# Reading a nanobody interface, swap by swap

The starting design was a 126-residue nanobody against an Actinomycetes protein annotated as acetyl-CoA carboxylase, biotin carboxylase subunit/minimal PKS acyl carrier protein, possibly just one domain of it.

Target sequence: MRFTIDDLMQLLVSKVGLPSDMRTQDPGKTFGDLGLDSLAFLQLQSELQEAYGFELPDDRPLAFSVGDMTAAINERLSRDEEPAA

Starting nanobody: QVQLQESGGGLVMTGGSLRLSCAVSGRGSRNYAIAWFRQAPGKEREFVSGMTPTGRSTYSADSVKDRFTISRDKTKNTVYLQMNSLKPEDTAVYYCAAAFVLEILIDYPGSPNIYWGQGTQVTVSS

In silico complex, binder last:
Amino acid sequence: MRFTIDDLMQLLVSKVGLPSDMRTQDPGKTFGDLGLDSLAFLQLQSELQEAYGFELPDDRPLAFSVGDMTAAINERLSRDEEPAA
Amino acid sequence: QVQLQESGGGLVMTGGSLRLSCAVSGRGSRNYAIAWFRQAPGKEREFVSGMTPTGRSTYSADSVKDRFTISRDKTKNTVYLQMNSLKPEDTAVYYCAAAFVLEILIDYPGSPNIYWGQGTQVTVSS
Repeated sequence: MRFTIDDLMQLLVSKVGLPSDMRTQDPGKTFGDLGLDSLAFLQLQSELQEAYGFELPDDRPLAFSVGDMTAAINERLSRDEEPAA
Repeated sequence: QVQLQESGGGLVMTGGSLRLSCAVSGRGSRNYAIAWFRQAPGKEREFVSGMTPTGRSTYSADSVKDRFTISRDKTKNTVYLQMNSLKPEDTAVYYCAAAFVLEILIDYPGSPNIYWGQGTQVTVSS
């Protein structure tokens, strides 16, 4: 099971302030292309930390494409996977 | 694939208590937010209570927030719904559901990104 661009869009709309009409399926759109700023990226980090216990790289947050953000989230979720007990 | 199996439903008297269980299995299942929904005959399925994957945050519908508590047992990967002070209006099929983002469960329950269990019947008699 993979975290999708749709999952990311819903998190951004619900918790980060993305207007619902700015949702995208285009993996090449960047965080900045969505009209979100550095404070919105900090909010996203806070939400990821609260939900999953990790943060994304933040070197150039506004240039981070939604495809790359989704891939980074999936990489971190796979580290936290636990075998069925 | 995430799999969800509800149990613990049954018949209970008004004012009684019941604990529902949602056994969550499958690869990556600990990374899902889990919520309970219910559907009474002839009504739309409605959100009852949910929690983030870590369990640090929970949300409950106003109609149940003082009576129902959601919790999890990390060792069994099982999410519980403790239902107290039950009323006839609580009679429904209760479903557990999973999504990566809790707000999908709360705000967009028609989303194709939700996994659903098969449901367990709760009947509250007078």

Every structure and binding verdict here was computed, and none was checked by experiment. Numbering runs sequentially along each chain, without an antibody scheme.

All three binder loops met a largely helical site. In CDR1, R27 and R30 formed salt bridges with target E81 and E82. CDR2 lay along target Q49, E50 and Y52. CDR3 covered the target's N-terminal stretch from M1 to K15, with binder F100 also reaching target Y52 and L77. This design was the first running best.

## Candidate 1: I104D, Y108F, N113E

Binder I104 packed against target D7 and Q10, Y108 against Q10, and N113 grazed T4, D6 and D7. Together, the swaps lowered predicted affinity, and the candidate was dropped.

No reliable pose emerged. Two new carboxylates near the target's aspartates may have been repelled, though the lost tyrosine hydroxyl could also have mattered.

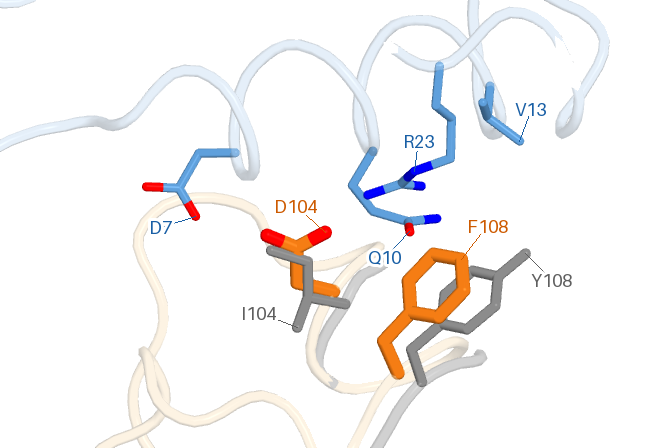
I104D and Y108F laid onto the earlier pose near target D7, Q10 and R23, with old side chains gray, new ones orange and target residues blue. In every panel, a dashed line is a polar contact in that particular model; the discussion ignores those that don't recur across predictions.

## Candidate 2: S57R, I104Y

Binder S57 hydrogen-bonded to target E50, while I104 lay against D7 and Q10. The variant was predicted to bind far more avidly and became the running best.

R57 formed salt bridges with target E47 and E50, despite the like charge of K15 nearby. Y104 rested on target D6 and Q10. Pairing arginine with two glutamates plausibly helped, but neither swap was tested alone.

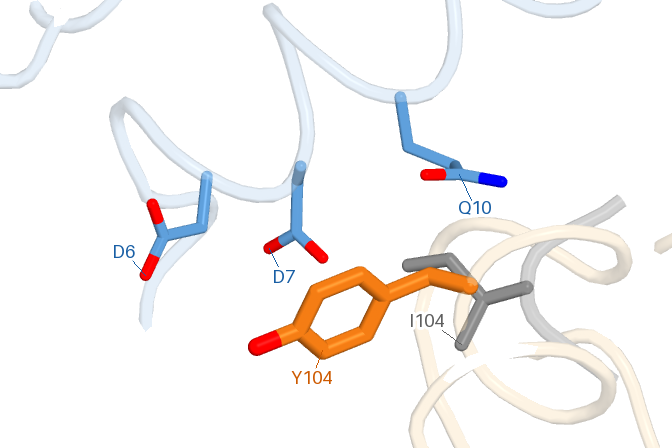
I104Y beside target D6, D7 and Q10.

## Candidate 3: G28S, Y108I

Binder G28 only brushed target E82, whereas Y108 packed against Q10 and R23. Binding was modelled for this pair, which hurt it badly, so neither swap was kept.

The complex could not be placed with confidence. Isoleucine may have been a poor substitute for a flat ring against long polar side chains, or CDR1 may have needed glycine's flexibility.

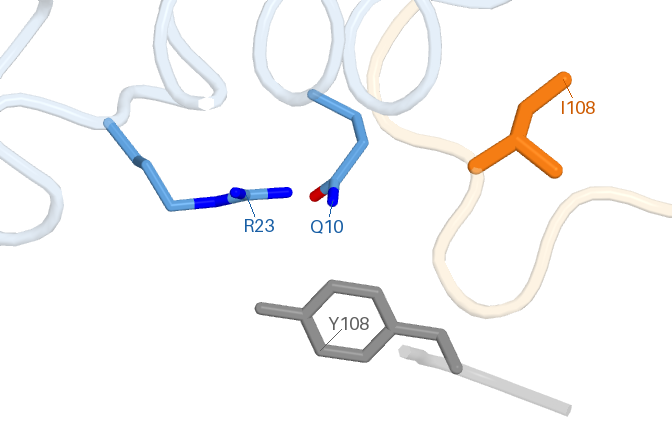
Y108I laid onto the earlier pose beside target Q10 and R23.

## Candidate 4: R56Y, R57I

Binder R56 lay against target E50, and R57 paired with E47 and E50. The swaps cut predicted affinity sharply, leaving the running best in place.

There was no dependable pose to inspect. Removing both positive charges from a loop facing two glutamates was a likely cause.

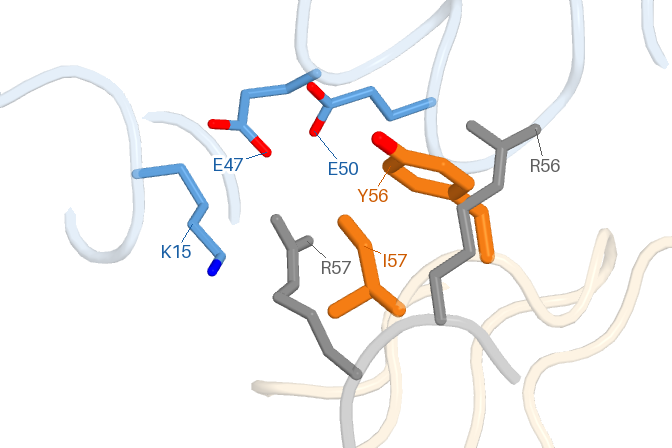
R56Y and R57I near target K15, E47 and E50.

## Candidate 5: T54L, F100Y, Y104V

Binder T54 hydrogen-bonded to the backbone of target E50 and touched A51. F100 sat among target M1, R2, F3 and L77, and Y104 covered D6 and Q10. This variant was expected to bind more avidly and took over as the running best.

L54 packed against target A51 and Y52, with a backbone-to-backbone hydrogen bond to A51. Y100 kept the ring's packing and added a hydrogen bond to the target M1 backbone, while V104 retained only Q10. Elsewhere, binder N31, R56 and N113 gained hydrogen bonds to target D80, the Q49 backbone and T4, respectively. Leucine's nonpolar coverage may have helped, but the credit could not be divided.

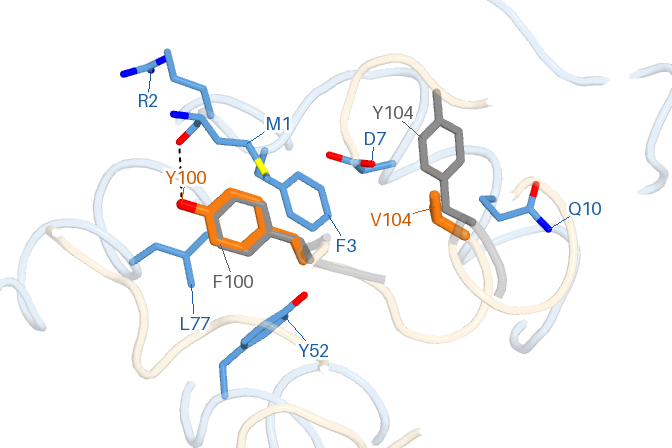
F100Y and Y104V among target M1, R2, F3, Q10, Y52 and L77.

## Candidate 6: R27K, V101I

Binder R27 formed a salt bridge with target E81, and V101 nestled against F3, D7 and L11. In the prediction, these conservative swaps hurt binding severely, and both were discarded.

K27 scarcely reached target E81, while I101 kept valine's partners. The hydrogen bonds from binder N31 and N113 disappeared. An extra carbon in a snug site might have shifted the binder, though the lost salt bridge offered another explanation.

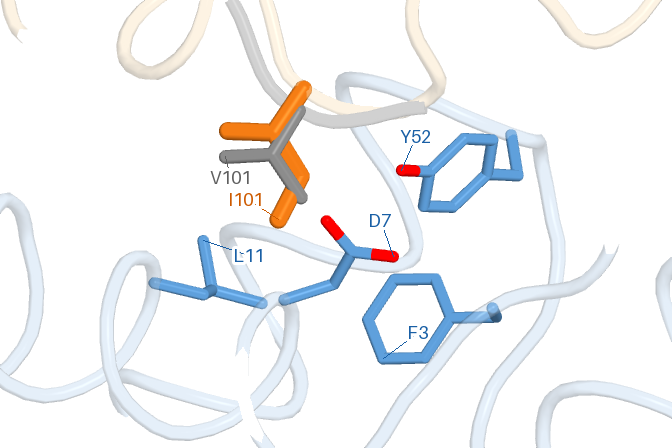
V101I against target F3, D7, L11 and Y52.

## Candidate 7: Y100L, V101F

Binder Y100 lay among target M1, R2, F3 and L77, and its neighbor V101 against F3, D7 and L11. The swaps greatly lowered computed affinity and were not carried forward.

No trustworthy pose was found. Leucine may have underfilled the ring's site, while phenylalanine may have crowded a space suited to valine.

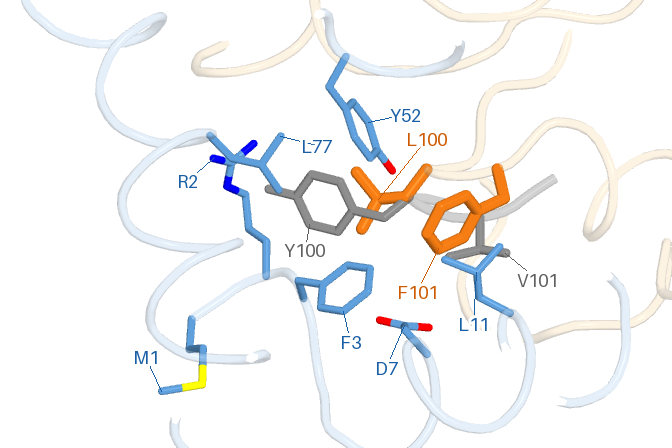
Y100L and V101F among target M1, F3, D7, L11, Y52 and L77.

## Candidate 8: R27Y, V104H

Binder R27 paired with target E81, and V104 touched Q10. The variant was predicted to bind far less avidly than the running best, which stayed.

Y27 made no lasting contact. H104 packed against target D7 and Q10 and hydrogen-bonded to D7, but binder N31, Y32 and N113 lost contacts with target D80, M1 and T4. The new hydrogen bond apparently did not offset losses across the interface.

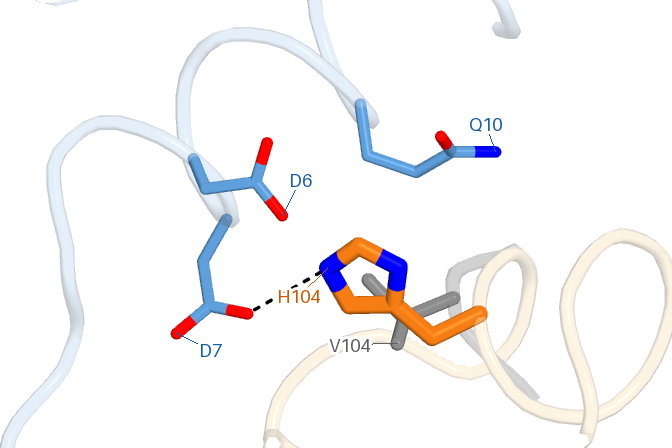
V104H beside target D6, D7 and Q10.

## Candidate 9: Y32I, D107N

Binder Y32 rested on target M1, and D107 skimmed Q10 and S14. Modelling indicated that the pair hurt binding, so it was set aside.

I32 still met target M1, and N107 still grazed Q10. Binder E103 gained a salt bridge with target K15, while R27 stopped packing against E81. These small shifts did not clearly explain the decline.

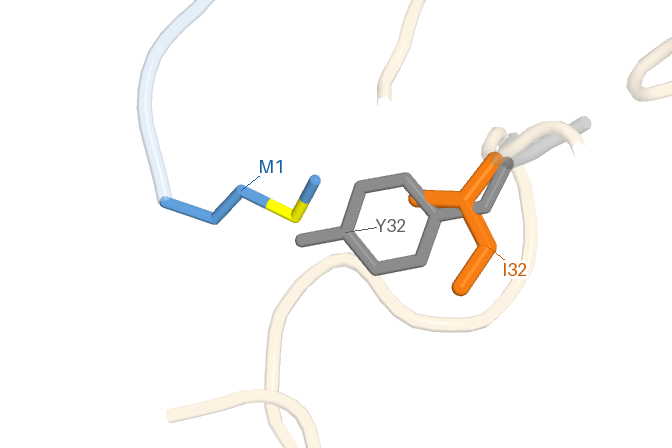
Y32I next to target M1.

## Candidate 10: Y32W, R56N, V101F

Binder Y32 touched target M1, R56 lay on E50 and hydrogen-bonded to the Q49 backbone, and V101 met F3, D7 and L11. Predicted affinity fell steeply, and the running best stood.

No convincing pose remained. As in candidate 7, phenylalanine at binder position 101 may have been too bulky, but the larger tryptophan and the missing arginine were also suspects.

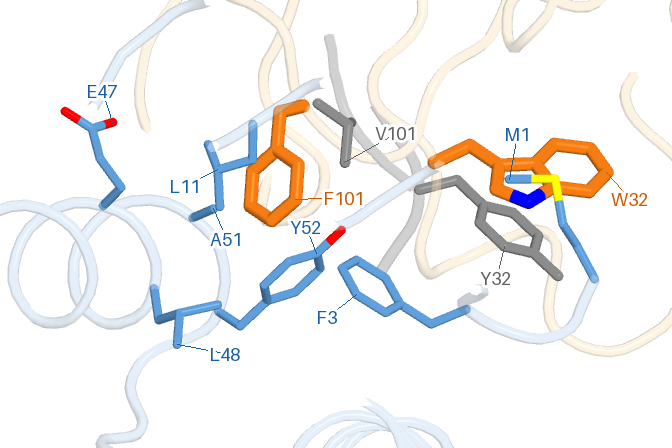
V101F and Y32W near target M1, F3, L11, A51 and Y52.

## Candidate 11: Y108V, N113K

Binder Y108 by now made only glancing contact with target Q10, while N113 hydrogen-bonded to T4. The variant was expected to bind less avidly and was not adopted.

V108 likewise grazed target Q10, but K113 lost the hydrogen bond and formed no salt bridge with the nearby aspartates. A short amide may have suited target T4 better than a long, flexible lysine.

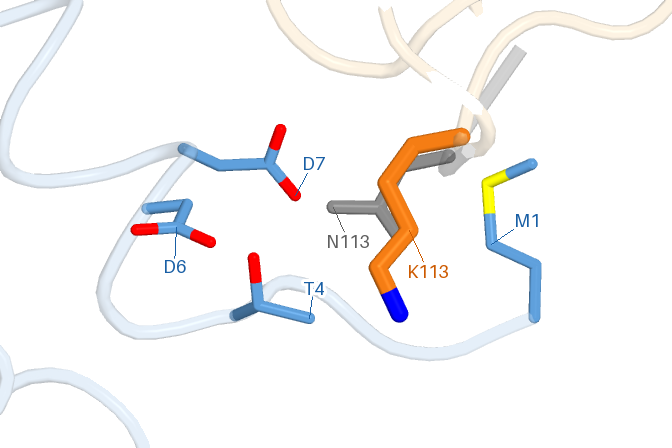
N113K near target M1, T4, D6 and D7.

## Candidate 12: T52S, E103Y

Binder T52 had no persistent target contact, and E103 lay against target S14 and K15. The pair helped predicted binding, giving a new running best.

S52 hydrogen-bonded to target E50, and Y103 extended its packing to L11. Binder R57 exchanged its salt bridge with target E50 for a backbone hydrogen bond. Binder D107 gained a hydrogen bond to target S14, although R27 and N31 lost contacts with E81 and D80. The ring probably covered nonpolar surface better than glutamate had, and the smaller serine may have approached more easily.

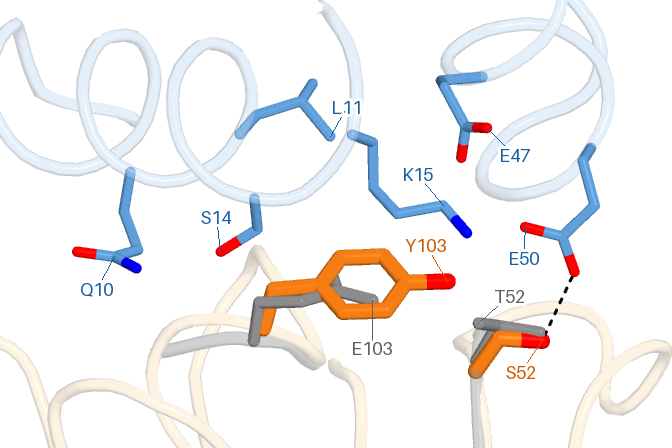
E103Y and T52S near target L11, S14, K15, E47 and E50.

## Candidate 13: R56G, Y103F, Y108F

Binder R56 rested on target E50, Y103 on L11, S14 and K15, and Y108 on Q10. These swaps lowered modelled affinity drastically, and none was retained.

The pose became uncertain. Glycine removed a charge and could have loosened CDR2, but the effect of losing two hydroxyls could not be separated from this.

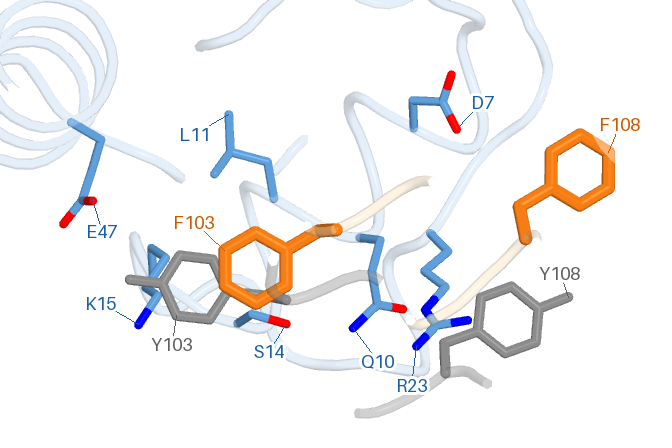
Y103F and Y108F near target Q10, L11, S14, K15 and R23.

## Candidate 14: R56V, A99F

Binder R56 packed against target E50, and A99 just reached M1. The variant was predicted to bind much less avidly, so the running best was unchanged.

No reliable pose was obtained, as with every candidate that replaced binder R56, although each carried other swaps. Here a large ring at position 99 might also have crowded the target's N-terminus.

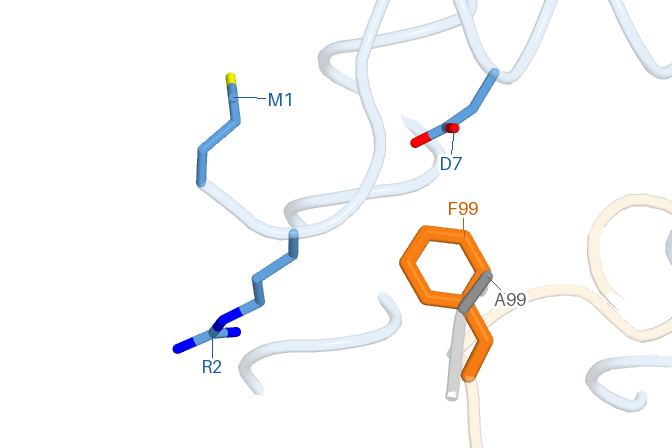
A99F beside target M1, R2 and D7.

## Candidate 15: S52K, L54I, Y59K

Binder S52 hydrogen-bonded to target E50, L54 covered A51 and Y52, and Y59 brushed K15. The combination hurt computed binding greatly and was dropped.

K52 formed salt bridges with target E47 and E50, I54 kept leucine's contacts, and K59 found no steady partner. Binder R57 switched its salt bridge from target E47 to E50, and R56 lost its packing on E50. The added lysine may have competed with the arginines for the same glutamates.

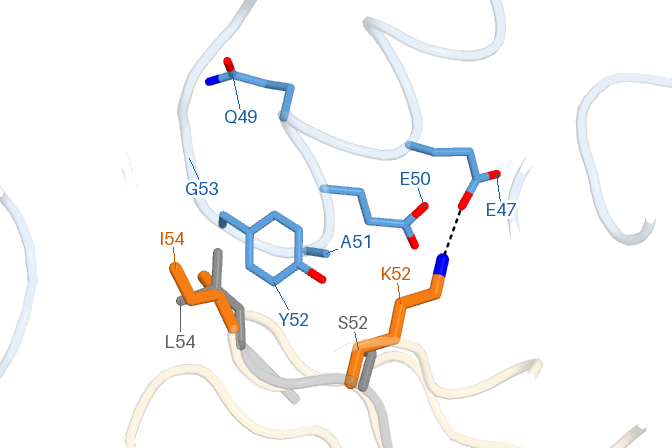
L54I and S52K along target E47, E50, A51 and Y52.

## Candidate 16: N31H, Y100F

Binder N31 lay against target Y52 and L77, while Y100 packed against M1, R2, F3 and L77 and hydrogen-bonded to the M1 backbone. The swaps left predicted affinity about the same, and the running best was kept.

H31 touched target L77 and D80. F100 lost the bond to target M1 but kept the packing and the backbone hydrogen bond to Y52. This suggested that the ring mattered more than its hydroxyl, unless histidine compensated.

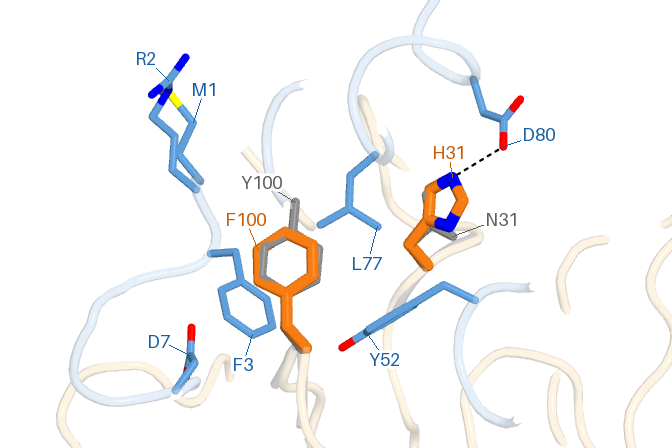
Y100F and N31H among target M1, F3, Y52, L77 and D80.

## What this target wants

Candidate 12 was the best overall, with a confidently modelled interface and far better predicted binding than the start. It carried T52S, T54L, S57R, F100Y, E103Y and I104V.

Final nanobody: QVQLQESGGGLVMTGGSLRLSCAVSGRGSRNYAIAWFRQAPGKEREFVSGMSPLGRRTYSADSVKDRFTISRDKTKNTVYLQMNSLKPEDTAVYYCAAAYVLYVLIDYPGSPNIYWGQGTQVTVSS

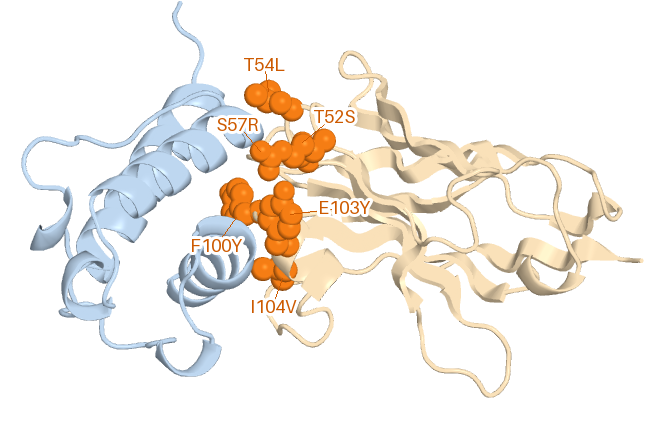
The final complex, with the target pale blue, the binder pale orange and side chains that differ from the start as orange spheres.

Because swaps always came in groups, these preferences are inferences. In CDR3, the predictions favor an aromatic ring at binder position 100 against target M1, R2, F3 and L77, and a compact valine at 101 against F3, D7 and L11. They favor tyrosine at 103 across target L11, S14 and K15. Position 104 accepted isoleucine, tyrosine or valine beside target Q10.

In CDR2, they favor arginines at binder positions 56 and 57 facing the target's E47 and E50 patch, a small hydrogen-bonding serine at 52, and leucine at 54 over target A51 and Y52. Around the edge, they favor keeping binder Y32, Y108 and N113, which meet target M1, Q10 and T4.

The predictions argue against added acids near target D6 and D7, extra bulk at binder positions 99 and 101, removing the CDR2 arginines, and crowding more positive charge beside them. A new salt bridge or hydrogen bond was no guarantee of better predicted binding when neighboring contacts were lost.